# Tuning an antibody against a DsrE/DsrF-like protein

The target was a DsrE/DsrF-like family protein from the Terrabacteria group.

Target sequence: MAKIAFWITAGPDQPLKALSGLRLAQRLRTTRDQKDVQVYLFGPGVGLTTDSNPQIQEVLKDLREAAVPVHACPANVKQLGLDEAAVLATGVALRPAGEVLLELVDQGYQVVGV

Starting antibody Fv, numbered sequentially along each chain: VH: QVQLQESGPGLVKPSETLSLTCTVSGGSIGSLSYIWGWIRQPPGKGLEWIGSIFAKGFAFYNPSLKSRVTISVDTSKNQFSLKMNSMTAADTAVYYCARKSYAKIDEEEGTVVWYFAYWGQGTLVTVSS VL: QSALTQPPSVSGAPGQRVAISCTGSSAKIRASDYIHWYQQLPRTAPKLLIYGNSNRASGVPDRFSGSQSGTSASLVITGLQPEDEADYFCQSYNQNNFLSVFGTGTKVTVL

Predicted starting complex, target first:
């Protein structure tokens, strides 16, 4: 069984790039039956959480329904000027990037940058 | 001051469905700052988390109960509800509704945790023929 | 469902120190988990005491403290008071999947 983490830096200004990474993560879990799939939103990628693009919101919903963990960087929430309550209300956990990256490496995840 | 009040039947027959409602006053269930949950406690025993729901309708459930539990939000009535199918005697318990709040536990790193800050008074549900 | 194991009861005289352990079977307390503690007085709903391993909730006296190490967490009450007689529950919260697990509960008796 593969352990794959998607490190998403593409923001709402690169919607095809972001959607491609997020849909691949969802399909690995649902179509390829990989149980150890995670998503981490970093930098501009944190902006996806509250973006109005319905395709982005749909894939984030599908990830939640597939039980794929989605985390976001709290420092980037602040840097992007996002409403913290609005970000949390989308069902993402706020965890520091350094903590998550080291945890993923320690657990044997392959980290894929998008 | 937020207050939560459970309502529903105190007696349910085996194999039937439990339906409980939590009415929220002194606050809005539509607030993005909070998560709403159901917890139960069999008489003389410990607490068991049933599930939680975000204001936007995304729910998370205890895996041991997930197949028979549904939690929903009705923002127009300022309520959230629990349905639990296929009740048995083992489901006899006091059922609590509660509101989760979050806090930053590290201001520099920004780590956030969620906890059950406000609880209803609880309602006893007995499963008996 | 898995539960966190707590001793069924602990006791102490007024002014003494008591400690309540909270232990996961098969690594239920992970590095990504945070431990909360709740006090439940007789015939009442639980009340938050400690969140995020060691942070006291508003209005909680400093004689209550929490800590976490490895697969175990601890609630310590120093200067035990008669009003501390209650049931105490730990709760783990998993940041990765939002799952919550409560402990089995501990009755504190003040002698």

All structures and outcomes here are computed predictions, not measurements, and real binding may differ.

## Trial 1: heavy Leu32 to Phe, Phe58 to Gln and Glu109 to Met

Predicted affinity decreased sharply from the starting design. Heavy Leu32 in CDR-H1 had rested on the target's helical Ala85, Ala86 and Ala89, heavy Phe58 on target Arg64, and heavy Glu109 on target Pro96. The variant could not be placed reliably, leaving the cause unclear.

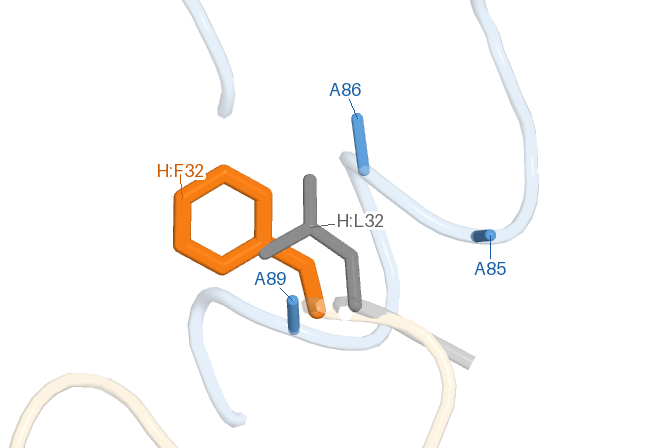
Heavy Leu32 to Phe, overlaid on the earlier pose near Ala85, Ala86 and Ala89, with the old side chain gray, the new one orange and target residues blue. Throughout, dashed lines are the polar contacts of just the one model drawn; the text follows the consensus of the predictions, so the two can differ.

## Trial 2: heavy Phe54 to Lys and light Asn96 to Trp

This pair was predicted to weaken binding greatly. Heavy Phe54 in CDR-H2 had covered target Ala89 and Gly91, while light Asn96 in CDR-L3 had hydrogen-bonded to target His71 and Arg95. No dependable pose emerged, but a charge on a nonpolar patch and a bulky ring replacing a small amide were both plausible liabilities.

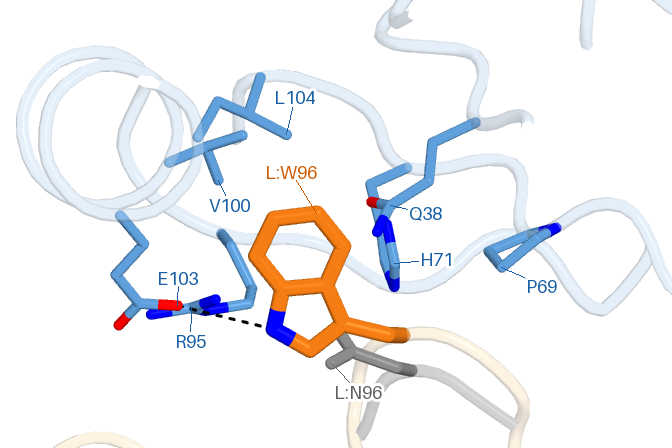
Light Asn96 to Trp, near target Pro69, His71 and Arg95.

## Trial 3: heavy Tyr115 to Ile and light Asn55 to Lys

Predicted affinity increased, and this variant became the running best. Neither heavy position 115 in CDR-H3 nor light position 55 in CDR-L2 touched the target consistently, before or after, so the contacts did not explain the gain.

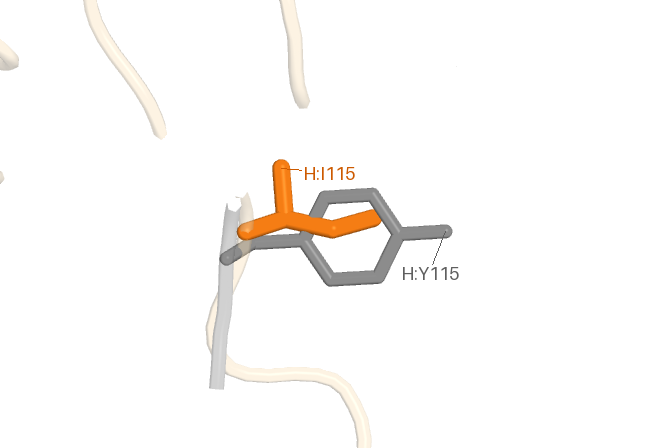
Heavy Tyr115 to Ile, with no target residue close enough to show.

## Trial 4: heavy Ser33 to Tyr, Tyr102 to Phe and Gly110 to Pro

Against the new running best, predicted affinity fell steeply. Heavy Tyr102 in CDR-H3 had lain against target Ala85 and Leu88. Heavy Ser33 had grazed target Ala85, and heavy Gly110 had skimmed target Pro74 and Leu94. The variant's pose was uncertain, though extra bulk at either small residue may have been hard to accommodate.

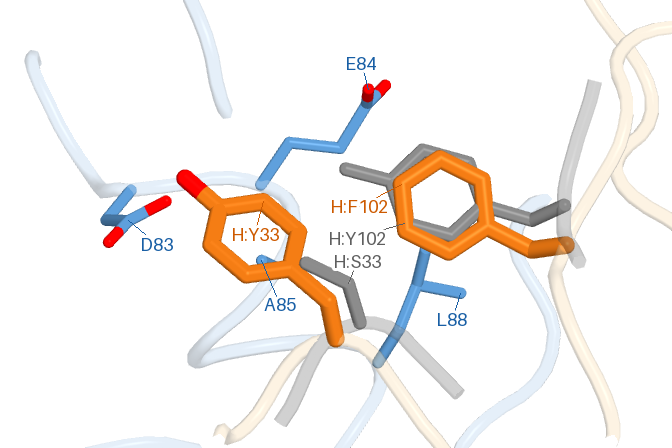
Heavy Tyr102 to Phe and Ser33 to Tyr, near target Glu84, Ala85 and Leu88.

## Trial 5: heavy Gly110 to Tyr and light Tyr34 to Asp

These changes were also predicted to weaken binding severely, and no trustworthy pose resulted. A ring replacing heavy Gly110 may have crowded target Pro74. Light Tyr34 in CDR-L1 had brushed target Glu99, where an aspartate could bring like charges together.

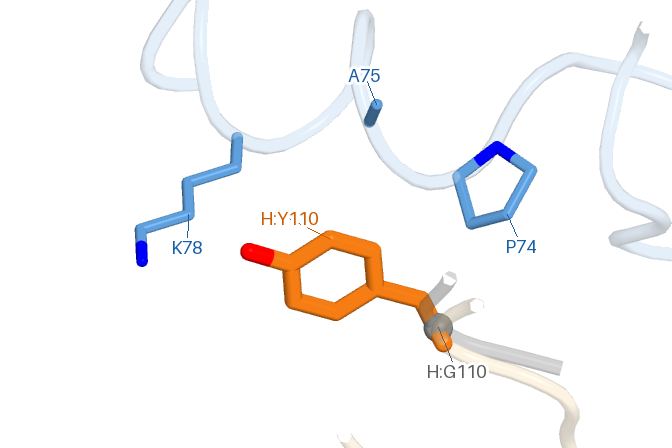
Heavy Gly110 to Tyr, near target Pro74, Ala75 and Lys78.

## Trial 6: heavy Glu109 to Asp, light Lys55 to Asn and light Asn96 to Ser

A large decrease in predicted affinity followed, with the binder's position unresolved. Light Asn96 had touched target Pro69 and hydrogen-bonded to His71 and Arg95, which a shorter serine might not reach. Heavy Asp109 kept the negative charge that had sat near target Glu99, and light Asn55 undid part of trial 3.

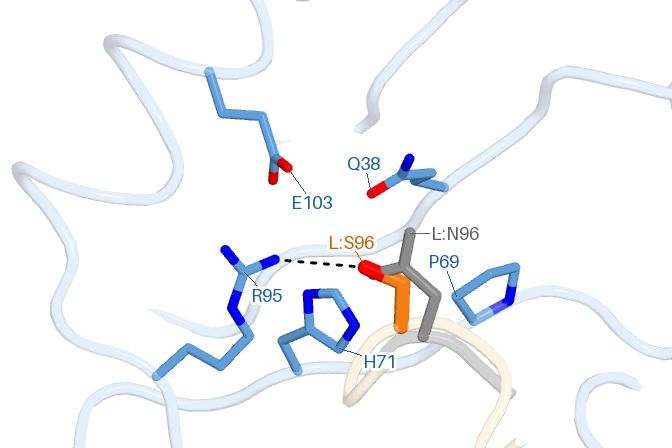
Light Asn96 to Ser, near target Pro69, His71 and Arg95.

## Trial 7: heavy Lys56 to Arg and Tyr102 to Asp

The pair was predicted to weaken binding substantially. Heavy Lys56 had only glanced off target Ala89 and Thr90. Replacing heavy Tyr102 removed the ring covering target Ala85 and Leu88 and put an acid near Glu84. That seemed the likelier problem, although there was no reliable pose to check.

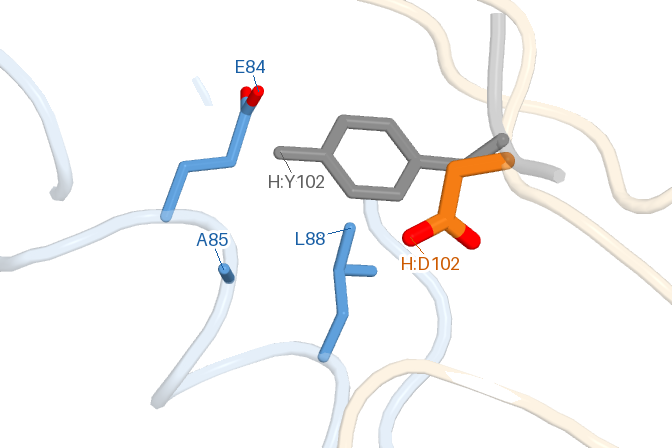
Heavy Tyr102 to Asp, near target Glu84, Ala85 and Leu88.

## Trial 8: heavy Phe58 to Trp, heavy Lys104 to Tyr and light Arg30 to Tyr

Predicted affinity dropped far below the running best, and the binding geometry became doubtful. Heavy Lys104 had formed a salt bridge with target Glu84, which tyrosine could not replace. Heavy Phe58 had nestled against target Arg64, Thr90 and Gly91, while light Arg30 had only brushed target Glu103 and Gln107.

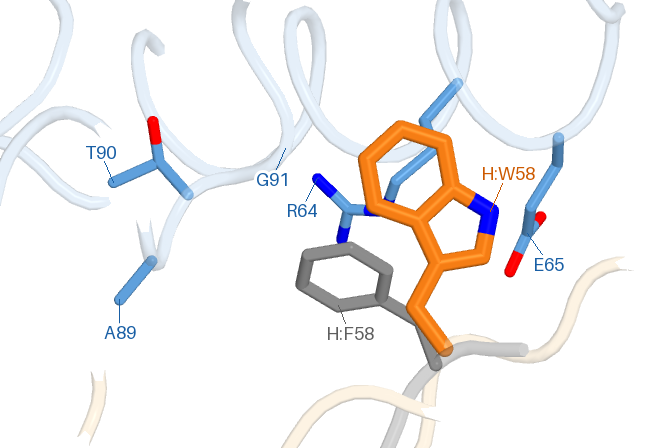
Heavy Phe58 to Trp, overlaid on the earlier pose near target Arg64, Thr90 and Gly91.

## Trial 9: heavy Leu32 to Ser and Glu109 to Phe

Here predicted affinity decreased markedly. Heavy Ser32 only skimmed the target alanines that leucine had covered, and heavy Tyr102 lost its contact with target Ala85. Heavy Phe109 still lay against target Pro96 and removed the like charge near Glu99. Any benefit from that was apparently outweighed, perhaps by the looser fit along the helix.

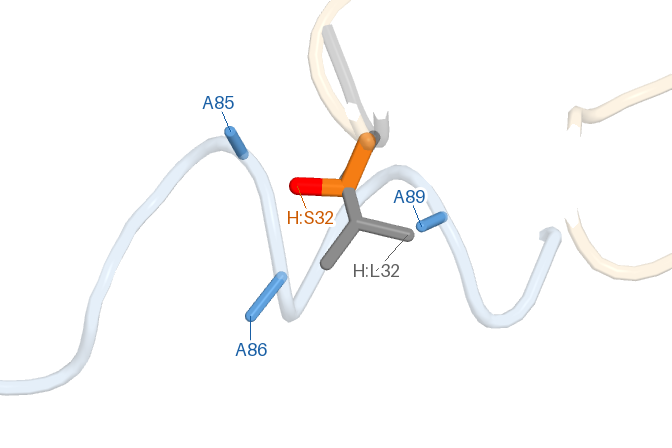
Heavy Leu32 to Ser, near target Ala85, Ala86 and Ala89.

## Trial 10: heavy Lys100 to Leu and Ile105 to Val

Together these were predicted to strengthen binding, and both were carried into the running best. Neither CDR-H3 position made lasting contact with the target in either form. An effect on loop shape was possible, but the contacts offered no explanation.

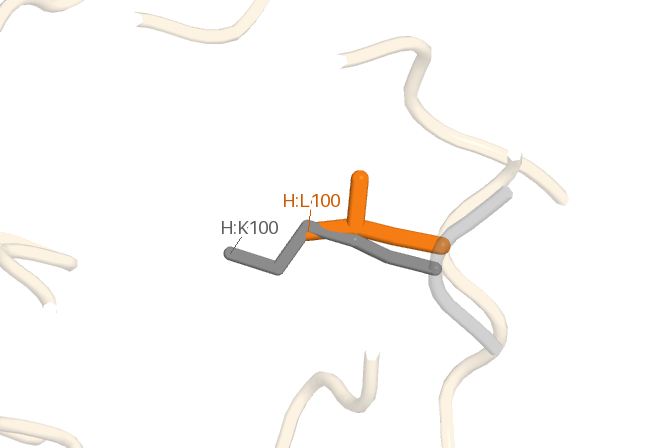
Heavy Lys100 to Leu, with no target residue near enough to draw.

## Trial 11: heavy Ser33 to Ala, light Arg30 to Gly and light Tyr93 to Trp

Predicted affinity increased, making this the running best. Heavy Ala33 grazed target Ala85 as serine had, light Gly30 gave up a faint touch on target Gln107, and light position 93 remained without steady contact.

Nearby, light Ala31 settled against target Glu103, and light Asn96 gained contact with target Pro69 while losing its hydrogen bond to Arg95. A shift in the light-chain loops may have helped, but no single change could be credited.

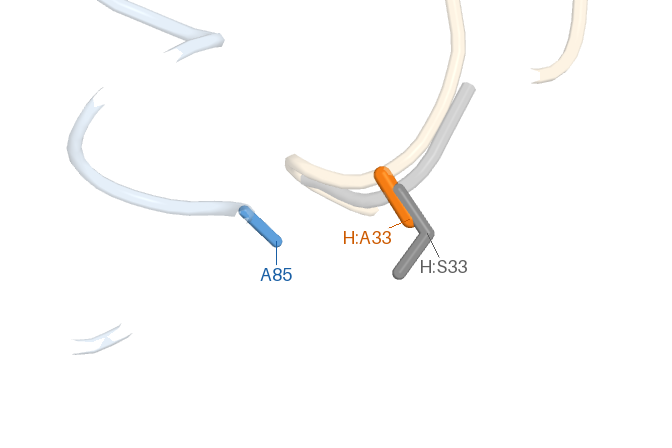
Heavy Ser33 to Ala, beside target Ala85.

## Trial 12: heavy Glu109 to Asn and Trp114 to Met

The combination was predicted to weaken binding. Heavy Asn109 stayed against target Pro96 without the like charge near Glu99. However, heavy Met114 lost tryptophan's contact with target Leu88, and heavy Tyr102 slipped off target Glu84 and Ala85.

Light Ser32 and Gln95 gained hydrogen bonds to target Glu103 and Arg95, respectively, and heavy Leu32 reached target Ala85. These gains seemingly could not offset the lost aromatic packing.

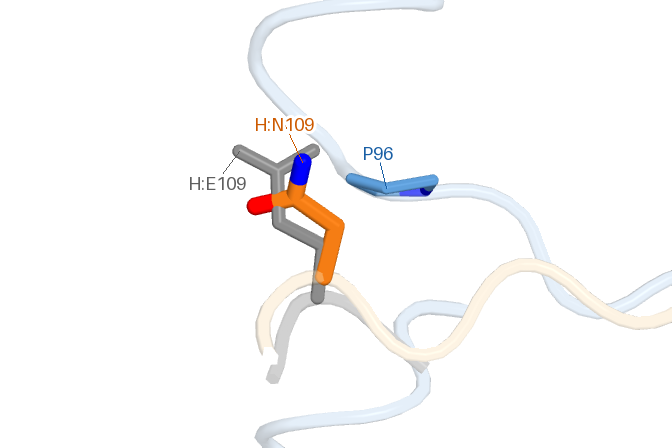
Heavy Glu109 to Asn, beside target Pro96.

## Trial 13: heavy Phe54 to Leu and Thr111 to Ile

Predicted affinity decreased heavily, and the complex could not be modelled with confidence. Leucine kept heavy position 54 nonpolar, but the flat ring may have suited target Ala89 and Gly91 better. Heavy Thr111 had lightly touched target Pro74, Leu94, Arg95, Pro96 and Glu99, so a larger isoleucine might also have been crowded.

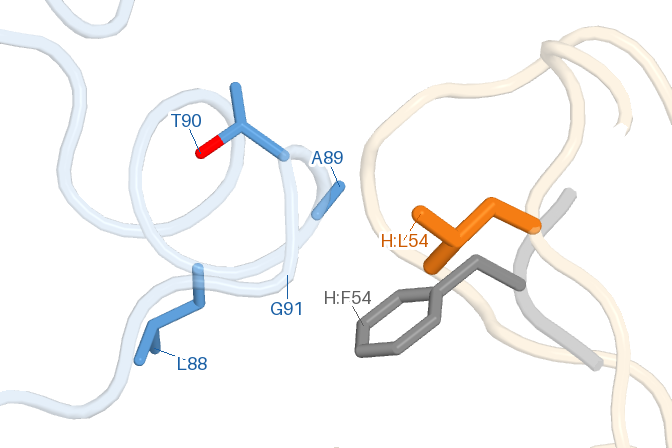
Heavy Phe54 to Leu, near target Leu88, Ala89, Thr90 and Gly91.

## Trial 14: heavy Gly110 to Ala and light Phe98 to Gln

These changes were predicted to weaken binding considerably. Light Phe98 had covered target Gly91 and Ala93, whereas glutamine made a hydrogen bond to the Gly91 backbone. Heavy Ala110 pressed against target Pro74, and heavy Leu32 reached target Ala85. At target Glu103, light Ser32 gained a hydrogen bond while light Ala31 lost contact.

The polar bond may have been a poor substitute for the ring, though losing glycine's flexibility could also have mattered.

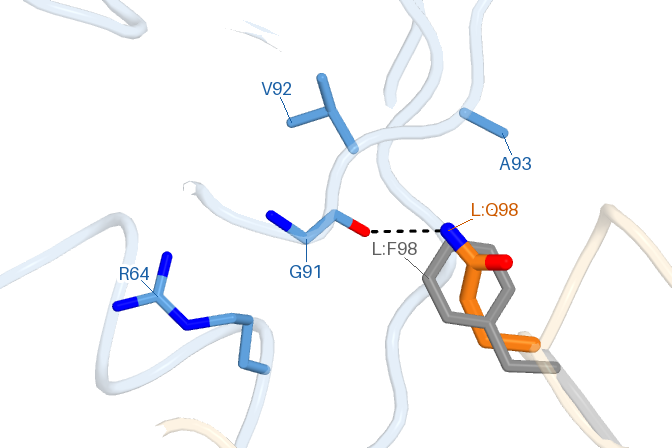
Light Phe98 to Gln, near target Gly91, Val92 and Ala93.

## Trial 15: light Gln95 to His and Phe98 to Ile

Predicted affinity decreased. Light His95 preserved glutamine's contacts with target Ala93 and Arg95, but light Ile98 left Ala93 and scarcely reached Gly91. Heavy Phe60 gained contact with target Arg64, while light Ala31 lost target Glu103. As in trial 14, the result suggested that this shallow patch suited an aromatic ring.

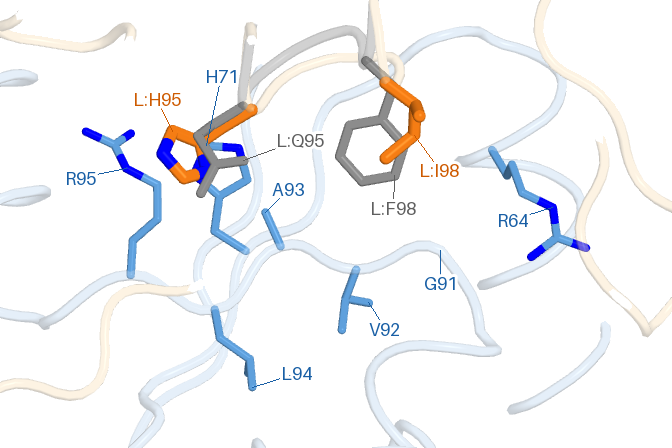
Light Gln95 to His and Phe98 to Ile, near target Gly91, Ala93 and Arg95.

## The final design and what the target wants

The best design came from trial 11, with a confidently modelled interface and a large increase in predicted affinity over the start. It carried heavy Ser33 to Ala, Lys100 to Leu, Ile105 to Val and Tyr115 to Ile, plus light Arg30 to Gly, Asn55 to Lys and Tyr93 to Trp.

Final sequence: VH: QVQLQESGPGLVKPSETLSLTCTVSGGSIGSLAYIWGWIRQPPGKGLEWIGSIFAKGFAFYNPSLKSRVTISVDTSKNQFSLKMNSMTAADTAVYYCARLSYAKVDEEEGTVVWIFAYWGQGTLVTVSS VL: QSALTQPPSVSGAPGQRVAISCTGSSAKIGASDYIHWYQQLPRTAPKLLIYGNSKRASGVPDRFSGSQSGTSASLVITGLQPEDEADYFCQSWNQNNFLSVFGTGTKVTVL

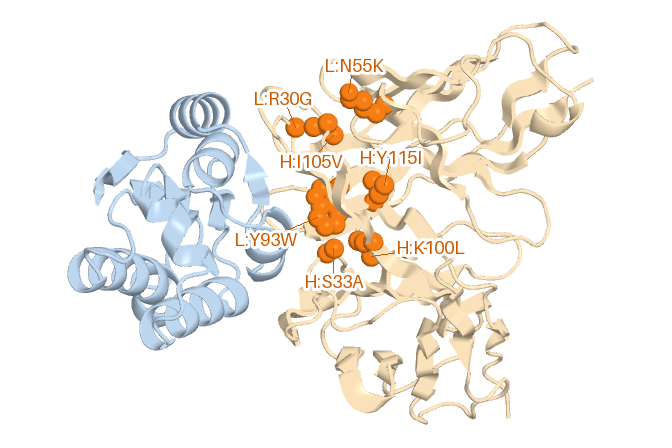
The final complex, with the target pale blue, the binder pale orange and side chains that differ from the start as orange spheres.

Changes always came in groups, so preferences at single positions are inferences. The predictions favored nonpolar cover for the target's Ala85 to Ala89 stretch, supplied by heavy Leu32, Tyr102 and Trp114. They also favored flat rings, heavy Phe54 and light Phe98, over target Ala89, Gly91 and Ala93. Heavy Val112 bridged target Leu88 and Leu94 and shared a backbone hydrogen bond with the latter.

Around this core, the predictions favored a positive heavy Lys104 opposite target Glu84 and a compact amide, light Asn96, at target His71. Light Gln95 lay along target Ala93 and Arg95, and light Ala31 and Ser32 met target Glu103. Heavy Glu109 remained on target Pro96 despite nearby Glu99, since no variant replacing it came out ahead.

The predictions argued against trading the contacting rings for polar or aliphatic side chains, shrinking heavy Leu32 or enlarging heavy Gly110. Every predicted gain left the main contact residues in place and changed positions with little or no direct hold on the target.